# Mutational analysis of a minibinder against a GNAT domain protein

The target is an acetyltransferase (GNAT) domain-containing protein from Gammaproteobacteria.

Target sequence: MEFQQYTSEHRTKCVEVFDSNIGKYFDLSEREEFIAFLDSLNESGDYYVYVKDNRVLACGGIGVNSTVASLDWGVVHRDLHGQGLGTNLTDFRLVRLKANSAIDVVKIETSQHTEGFYKKRGFMTTKVVKNGFGEGIDCVSMEYRVAL

Starting binder sequence: MSEIERRFERAYARIRRLMRRYAGDGEKSRQLERLMRMAERLQRRSRFVGNPDPLIDLLQRRIAEQQ

Computed backbone of the complex, before any changes:
Amino acid sequence: MEFQQYTSEHRTKCVEVFDSNIGKYFDLSEREEFIAFLDSLNESGDYYVYVKDNRVLACGGIGVNSTVASLDWGVVHRDLHGQGLGTNLTDFRLVRLKANSAIDVVKIETSQHTEGFYKKRGFMTTKVVKNGFGEGIDCVSMEYRVAL
Amino acid sequence: MSEIERRFERAYARIRRLMRRYAGDGEKSRQLERLMRMAERLQRRSRFVGNPDPLIDLLQRRIAEQQ
Repeated sequence: MEFQQYTSEHRTKCVEVFDSNIGKYFDLSEREEFIAFLDSLNESGDYYVYVKDNRVLACGGIGVNSTVASLDWGVVHRDLHGQGLGTNLTDFRLVRLKANSAIDVVKIETSQHTEGFYKKRGFMTTKVVKNGFGEGIDCVSMEYRVAL
Repeated sequence: MSEIERRFERAYARIRRLMRRYAGDGEKSRQLERLMRMAERLQRRSRFVGNPDPLIDLLQRRIAEQQ
């Protein structure tokens, strides 16, 4: 499995992956937030893509500020859900964060539809804002303790 | 306070003024609450990205749409 660093040439393909998830997993209003996020990255940013046959199939990143890390905008193409890509993307990112001894906690914001996925991987819910991302899509804040 | 932090503080002040203006309008108040939560998310994210200007620009556009 090959994750490569995002560059601006992947922008449109990443937006297509995001768009395949609008409705159940992401609200339409989040589209502009995702695009603004991609446009806020530099060429050496910690955003990654999984490319196969010149297609982006999944993308996601990490952020680090002091001892706190984030998992940023992890998205798997809707047609490829249930095939382990989401697990692989999360594992890839957590391995990189665990290699950084300065990181104590990983924080995320996700939906109620993906909360269970992160719970199974050791994340704990800390806050829920009903409809926080848009009508019918809650903003679920979660944390994963990296060091014990 | 950094220039980025000052821009977010100004955005919060604008949203709070709108929230006071529309306090009697239930639908508009819910929209402004979502906008405040979005502003908080964008500020947190700004600490992790290389160029926060697109995040701030998006927020300013969304605030202007509420007026």

All structures and changes in binding described here are computed, not measured experimentally.

## 1. Leucine 58 to glutamine

Mutating leucine 58 to glutamine, in the binder's third helix, sends computed binding sharply down. Leu58 rests against Glu32, Glu33 and Ala36 on a target helix, whereas the variant has no reliably predicted binding arrangement. Although two of these partners are acidic, their carbon atoms and the alanine methyl probably form a patch that suits a nonpolar side chain.

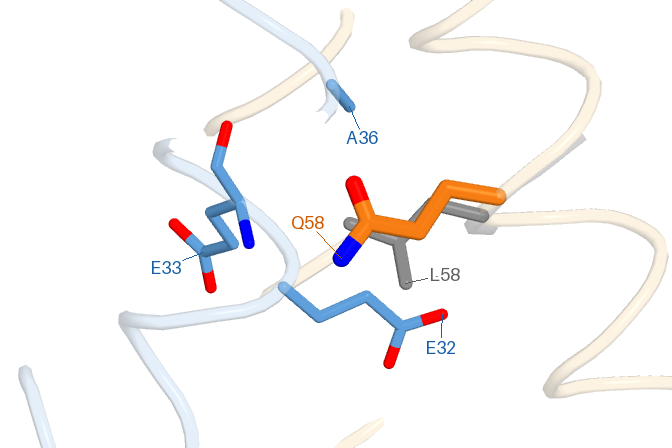
Leucine 58 (gray, old) to glutamine (orange, new), with target Glu32, Glu33 and Ala36 (blue). In every panel, a dashed line is a polar contact in that particular model; some don't hold up in repeat predictions, and the text doesn't count them.

## 2. Proline 54 to asparagine

Changing proline 54 to asparagine, also in the third helix, is strongly disfavored by the calculation. The proline ring lies against target Ala36, Asp39 and Ser40. Asn54 contacts only Asp39, hydrogen bonding to its backbone, which apparently cannot compensate for the ring's broader fit.

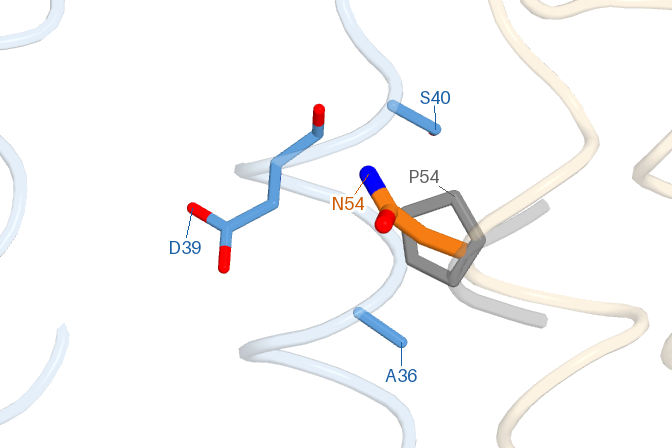
Proline 54 to asparagine, with target Ala36, Asp39 and Ser40.

## 3. Valine 49 to isoleucine

With valine 49 changed to isoleucine, computed binding stays about level, and the parent is retained. Val49, in the loop between the second and third helices, contacts target Phe37 and Ser40; Ile49 keeps only Phe37. Either branched hydrophobic residue seems adequate beside the aromatic ring.

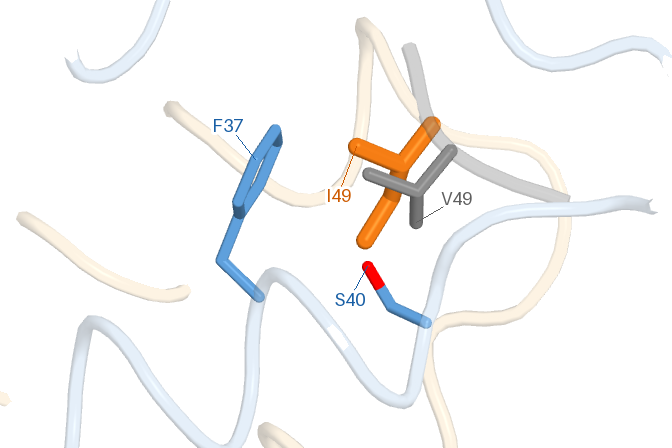
Valine 49 to isoleucine, with target Phe37 and Ser40.

## 4. Phenylalanine 48 to lysine

The phenylalanine 48 to lysine variant matches the parent in silico and is not adopted. From the end of the second helix, Phe48 lies along target strand residues Gly63, Val64 and Asn65. Lysine preserves these contacts and adds a hydrogen bond to target Ser70, although binder Arg41 loses its bond to the target Gly132 backbone. A long aliphatic stem can apparently stand in for the ring.

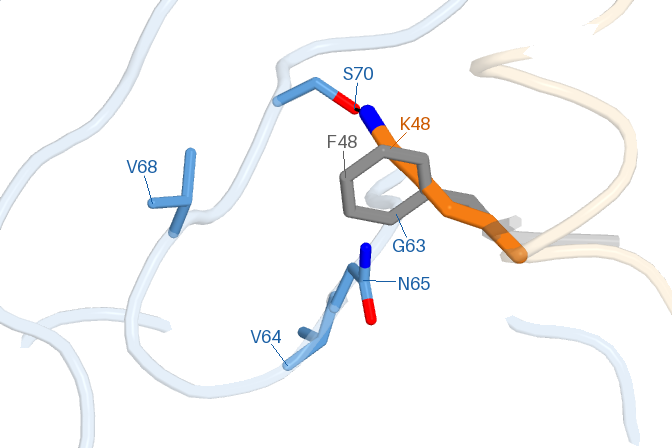
Phenylalanine 48 to lysine, with target Gly63, Val64, Asn65, Val68 and Ser70.

## 5. Arginine 44 to glutamine

Computed binding goes down on mutating arginine 44 to glutamine in the second helix. Arg44 forms a salt bridge with target Glu109, while the shorter, neutral glutamine finds no stable partner. Binder Arg45 gains a salt bridge to target Asp72, but Arg41 loses its Gly132 hydrogen bond. The missing charge pair with Glu109 is the likeliest cause.

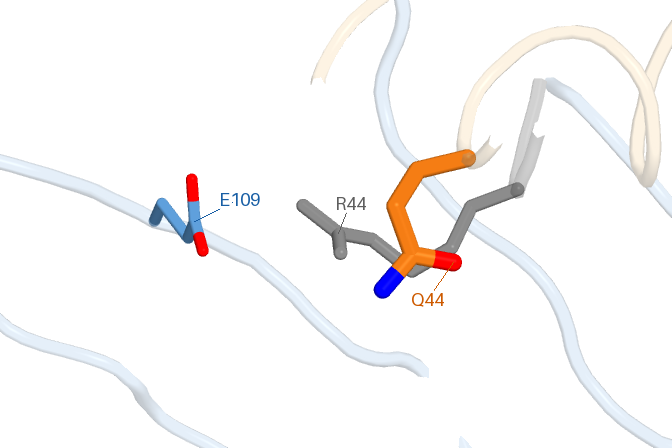
Arginine 44 to glutamine, with target Glu109.

## 6. Proline 54 to glycine

The proline 54 to glycine variant underperforms by a wide margin in silico. Gly54 only grazes target Ala36, leaving Asp39 and Ser40. Binder Leu58 also loses Ala36, while Leu42 gains contact with target Glu33. Together with the asparagine variant, this suggests that proline supplies both a fitted nonpolar surface and rigidity near the start of the helix.

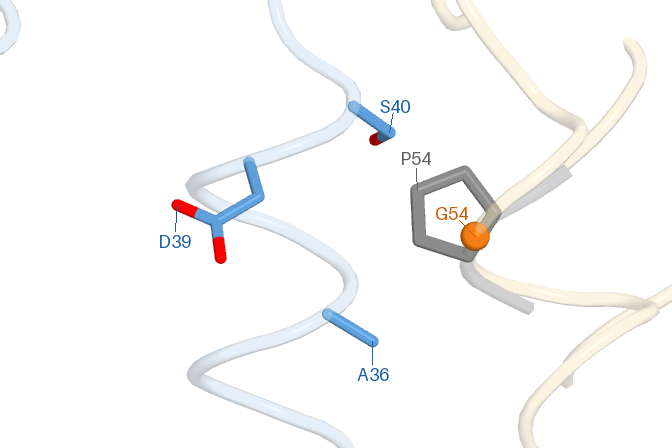
Proline 54 to glycine, with target Ala36, Asp39 and Ser40.

## 7. Phenylalanine 48 to leucine

Mutation of phenylalanine 48 to leucine is disfavored by the calculation. Leucine keeps target Val64 and Asn65 but no longer reaches Gly63. The bond from binder Arg41 to Gly132 also disappears, as it does without net penalty in the lysine variant. Since phenylalanine and lysine both reach Gly63, length may matter more here than hydrophobicity alone.

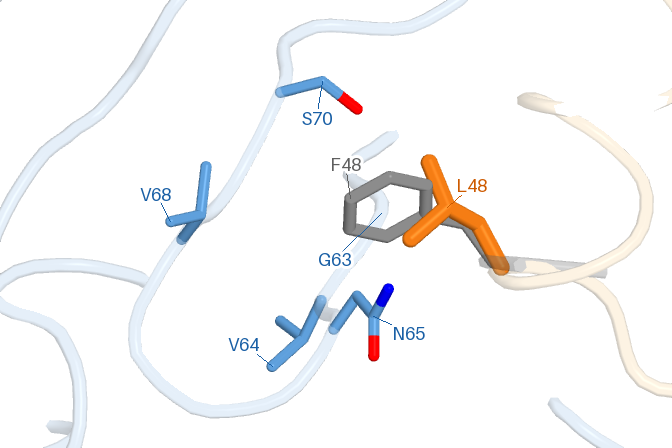
Phenylalanine 48 to leucine, with target Gly63, Val64, Asn65, Val68 and Ser70.

## 8. Arginine 34 to glutamine

Changing arginine 34 to glutamine raises computed binding, and the variant becomes the parent. In the second helix, Arg34 only brushes Gly134 of a target loop; Gln34 brushes both Asn131 and Gly134. A smaller neutral amide may sit more easily beside this loop, but such faint contacts do not establish the reason.

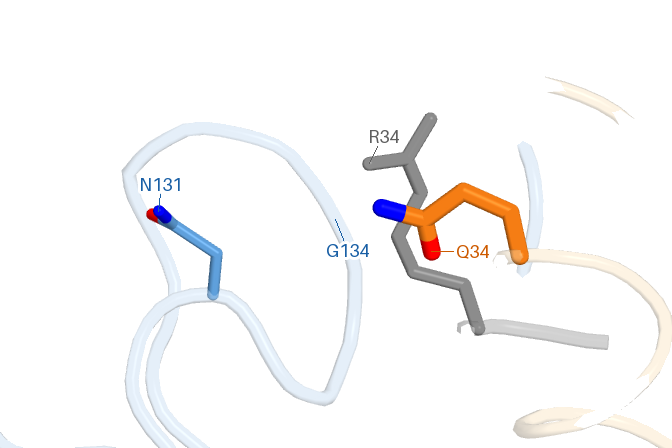
Arginine 34 to glutamine, with target Asn131 and Gly134.

## 9. Asparagine 51 to proline

Computed binding falls steeply with asparagine 51 changed to proline in the binder's loop. Asn51 rests on target Ser40, and their backbones share a hydrogen bond. Proline, which lacks an amide hydrogen and restricts the backbone, makes no lasting contact, and the binder shifts.

Binder Arg45 loses target Glu33 and Trp73, and Phe48 loses Gly63, while Val49 and Leu55 pick up target Ser70 and Glu33, respectively. The backbone bond at position 51 probably helps hold the whole interface in register.

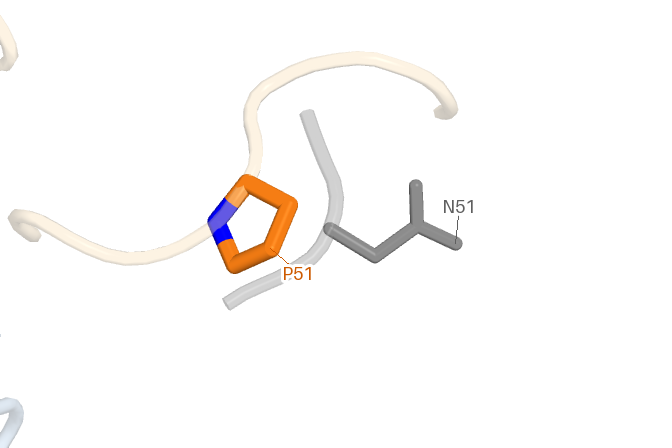
Asparagine 51 to proline, with the old binder overlaid on the new pose and no target residue near enough to draw.

## 10. Methionine 38 to asparagine

The calculation is indifferent to mutating methionine 38 to asparagine in the second helix, so the parent stands. Methionine's packing against target Glu33 becomes a hydrogen bond to the same residue. Binder Leu42 also gains contact with Glu33, and Arg62 a salt bridge to it. These interactions appear to be an even exchange.

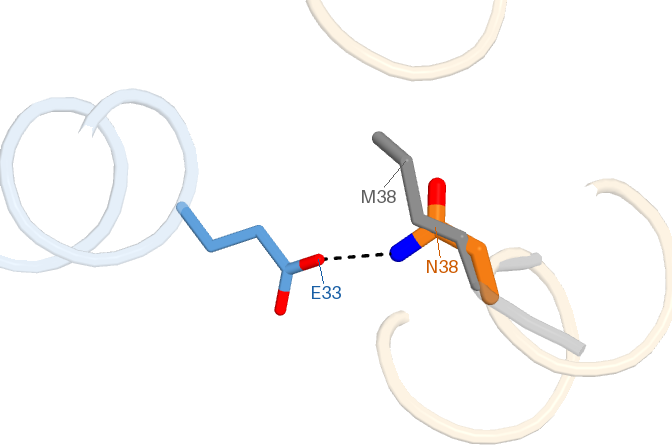
Methionine 38 to asparagine, with target Glu33.

## 11. Arginine 61 to lysine

Replacing arginine 61 with lysine in the third helix leaves computed binding essentially unchanged, and the mutation is not kept. Arg61 has only marginal contact with target Glu32, whereas Lys61 forms a salt bridge with it. The pair may add little because both residues offer the same charge and water competes for surface salt bridges.

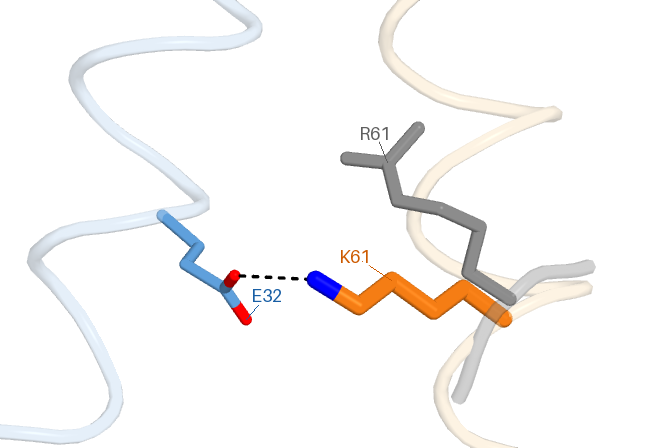
Arginine 61 to lysine, with target Glu32.

## 12. Arginine 37 to asparagine

The arginine 37 to asparagine variant outperforms the parent in silico and replaces it, carrying Gln34 along. From the second helix, Arg37 skims target Asn131 and Gly132; Asn37 skims these and Val129. The contacts offer little explanation, although, as at position 34, a compact amide succeeds an arginine that has no salt bridge to the target.

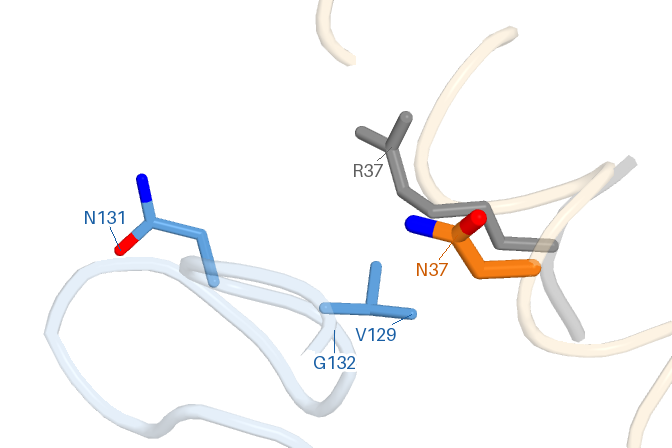
Arginine 37 to asparagine, with target Val129, Asn131 and Gly132.

## 13. Glycine 50 to proline

Mutating glycine 50 to proline in the binder's loop is favored by the calculation, and Pro50 joins Gln34 and Asn37 in the parent. Glycine's backbone hydrogen bond with target Ser40 gives way to ring contacts with Leu41 and Gly45. The new packing, perhaps with a stiffer loop, seems to outweigh the lost bond. Unlike proline at position 51, this ring finds target surface to rest on.

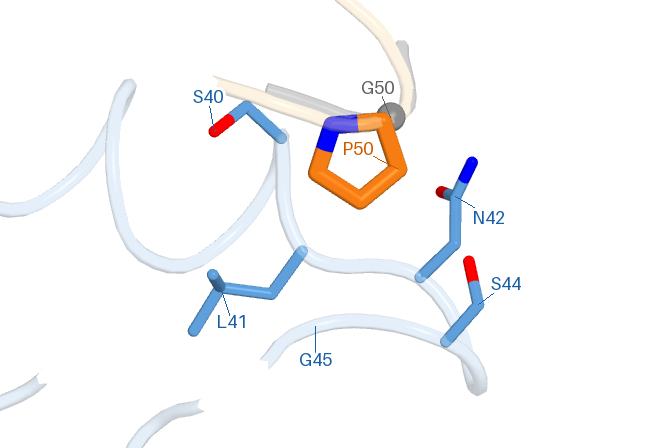
Glycine 50 to proline, with target Ser40, Leu41, Asn42, Ser44 and Gly45.

## 14. Arginine 7 to glutamine

Computed binding holds steady when arginine 7 is changed to glutamine, and the parent is kept. Neither residue, in the first helix, engages the target consistently, which probably explains the tolerance. Binder Arg62 loses its hydrogen bond to the target Ser29 backbone at no evident cost.

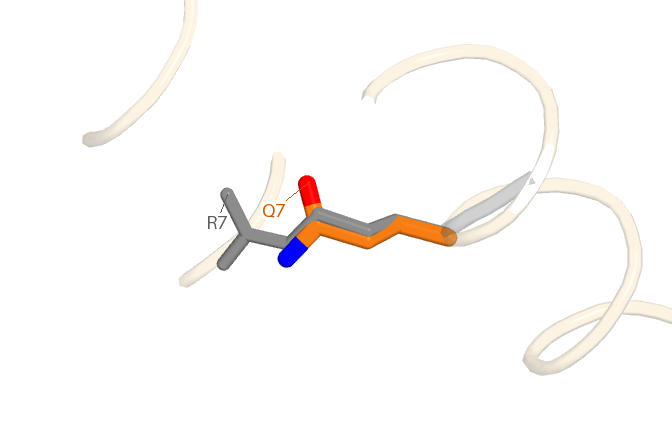
Arginine 7 to glutamine, with no target residue near enough to draw.

## 15. Arginine 45 to tyrosine

Mutating arginine 45 to tyrosine in the second helix yields a variant that underperforms in silico. Arg45 lies against target Trp73 and forms salt bridges with Glu33 and Glu109; tyrosine retains only Trp73. Binder Arg47 gains a backbone hydrogen bond to target Asn65, while Asn51 loses its packing on Ser40. Aromatic contact apparently cannot replace a positive charge between these glutamates.

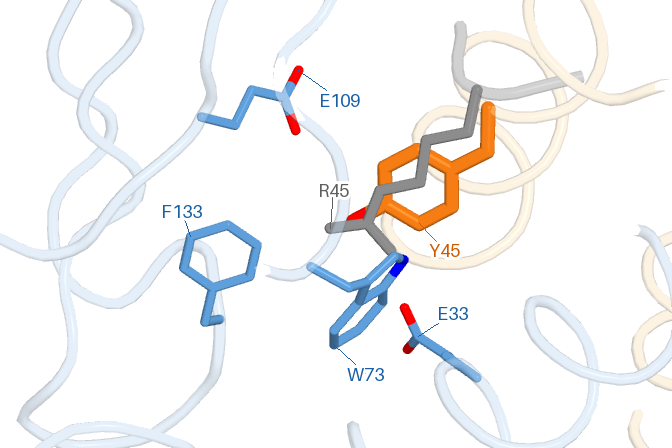
Arginine 45 to tyrosine, with target Glu33, Trp73, Glu109 and Phe133.

## 16. Methionine 38 to arginine

The methionine 38 to arginine variant performs on a par with the parent in silico and is set aside. Arg38 trades methionine's contact with target Glu33 for a hydrogen bond to Ser29, while binder Arg62 gains packing and a salt bridge with Glu33. As with asparagine, neighboring residues may compensate, making position 38 permissive.

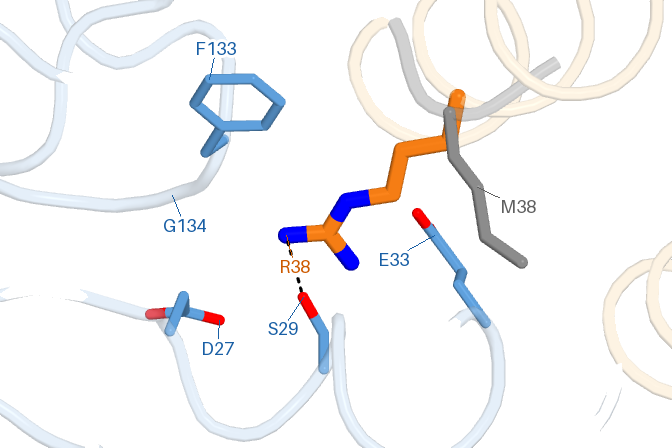
Methionine 38 to arginine, with target Asp27, Ser29, Glu33, Phe133 and Gly134.

## Final design and target preferences

The best design combines arginine 34 to glutamine, arginine 37 to asparagine and glycine 50 to proline. It far outperforms the starting binder in silico, and its interface is predicted with confidence.

Final binder sequence: MSEIERRFERAYARIRRLMRRYAGDGEKSRQLEQLMNMAERLQRRSRFVPNPDPLIDLLQRRIAEQQ

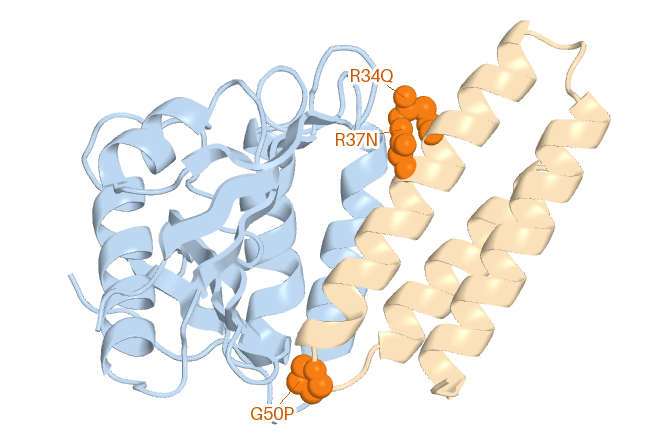
The final complex, with the target in pale blue, the binder in pale orange and side chains that differ from the start as orange spheres.

The predictions favor nonpolar packing along the target helix from Glu32 to Leu41, supplied by binder Pro54 and Leu58, with Val49 or isoleucine against Phe37. They also favor a binder loop with proline at position 50 and the backbone bond from Asn51 to target Ser40 intact. Position 48 is best filled by a side chain that reaches along the strand to Gly63, as phenylalanine and lysine do.

Positive charge is favored where it meets target Glu33 and Glu109, through binder Arg44 and Arg45. Arg41 also pairs with Glu33, and Leu55 contacts Ala36, but neither is tested by mutation. Near target Asn131, the calculation prefers neutral amides at positions 34 and 37, and in the final model Gln34 hydrogen bonds to the Asn131 backbone. Positions 7, 38 and 61 tolerate the substitutions tried.

The largest predicted losses, and the changes most worth avoiding, are glutamine at position 58, asparagine or glycine at 54, and proline at 51. Removing the charge at 44 or 45, or shortening 48 to leucine, is also disfavored. An added hydrogen bond or salt bridge does not by itself ensure better computed binding.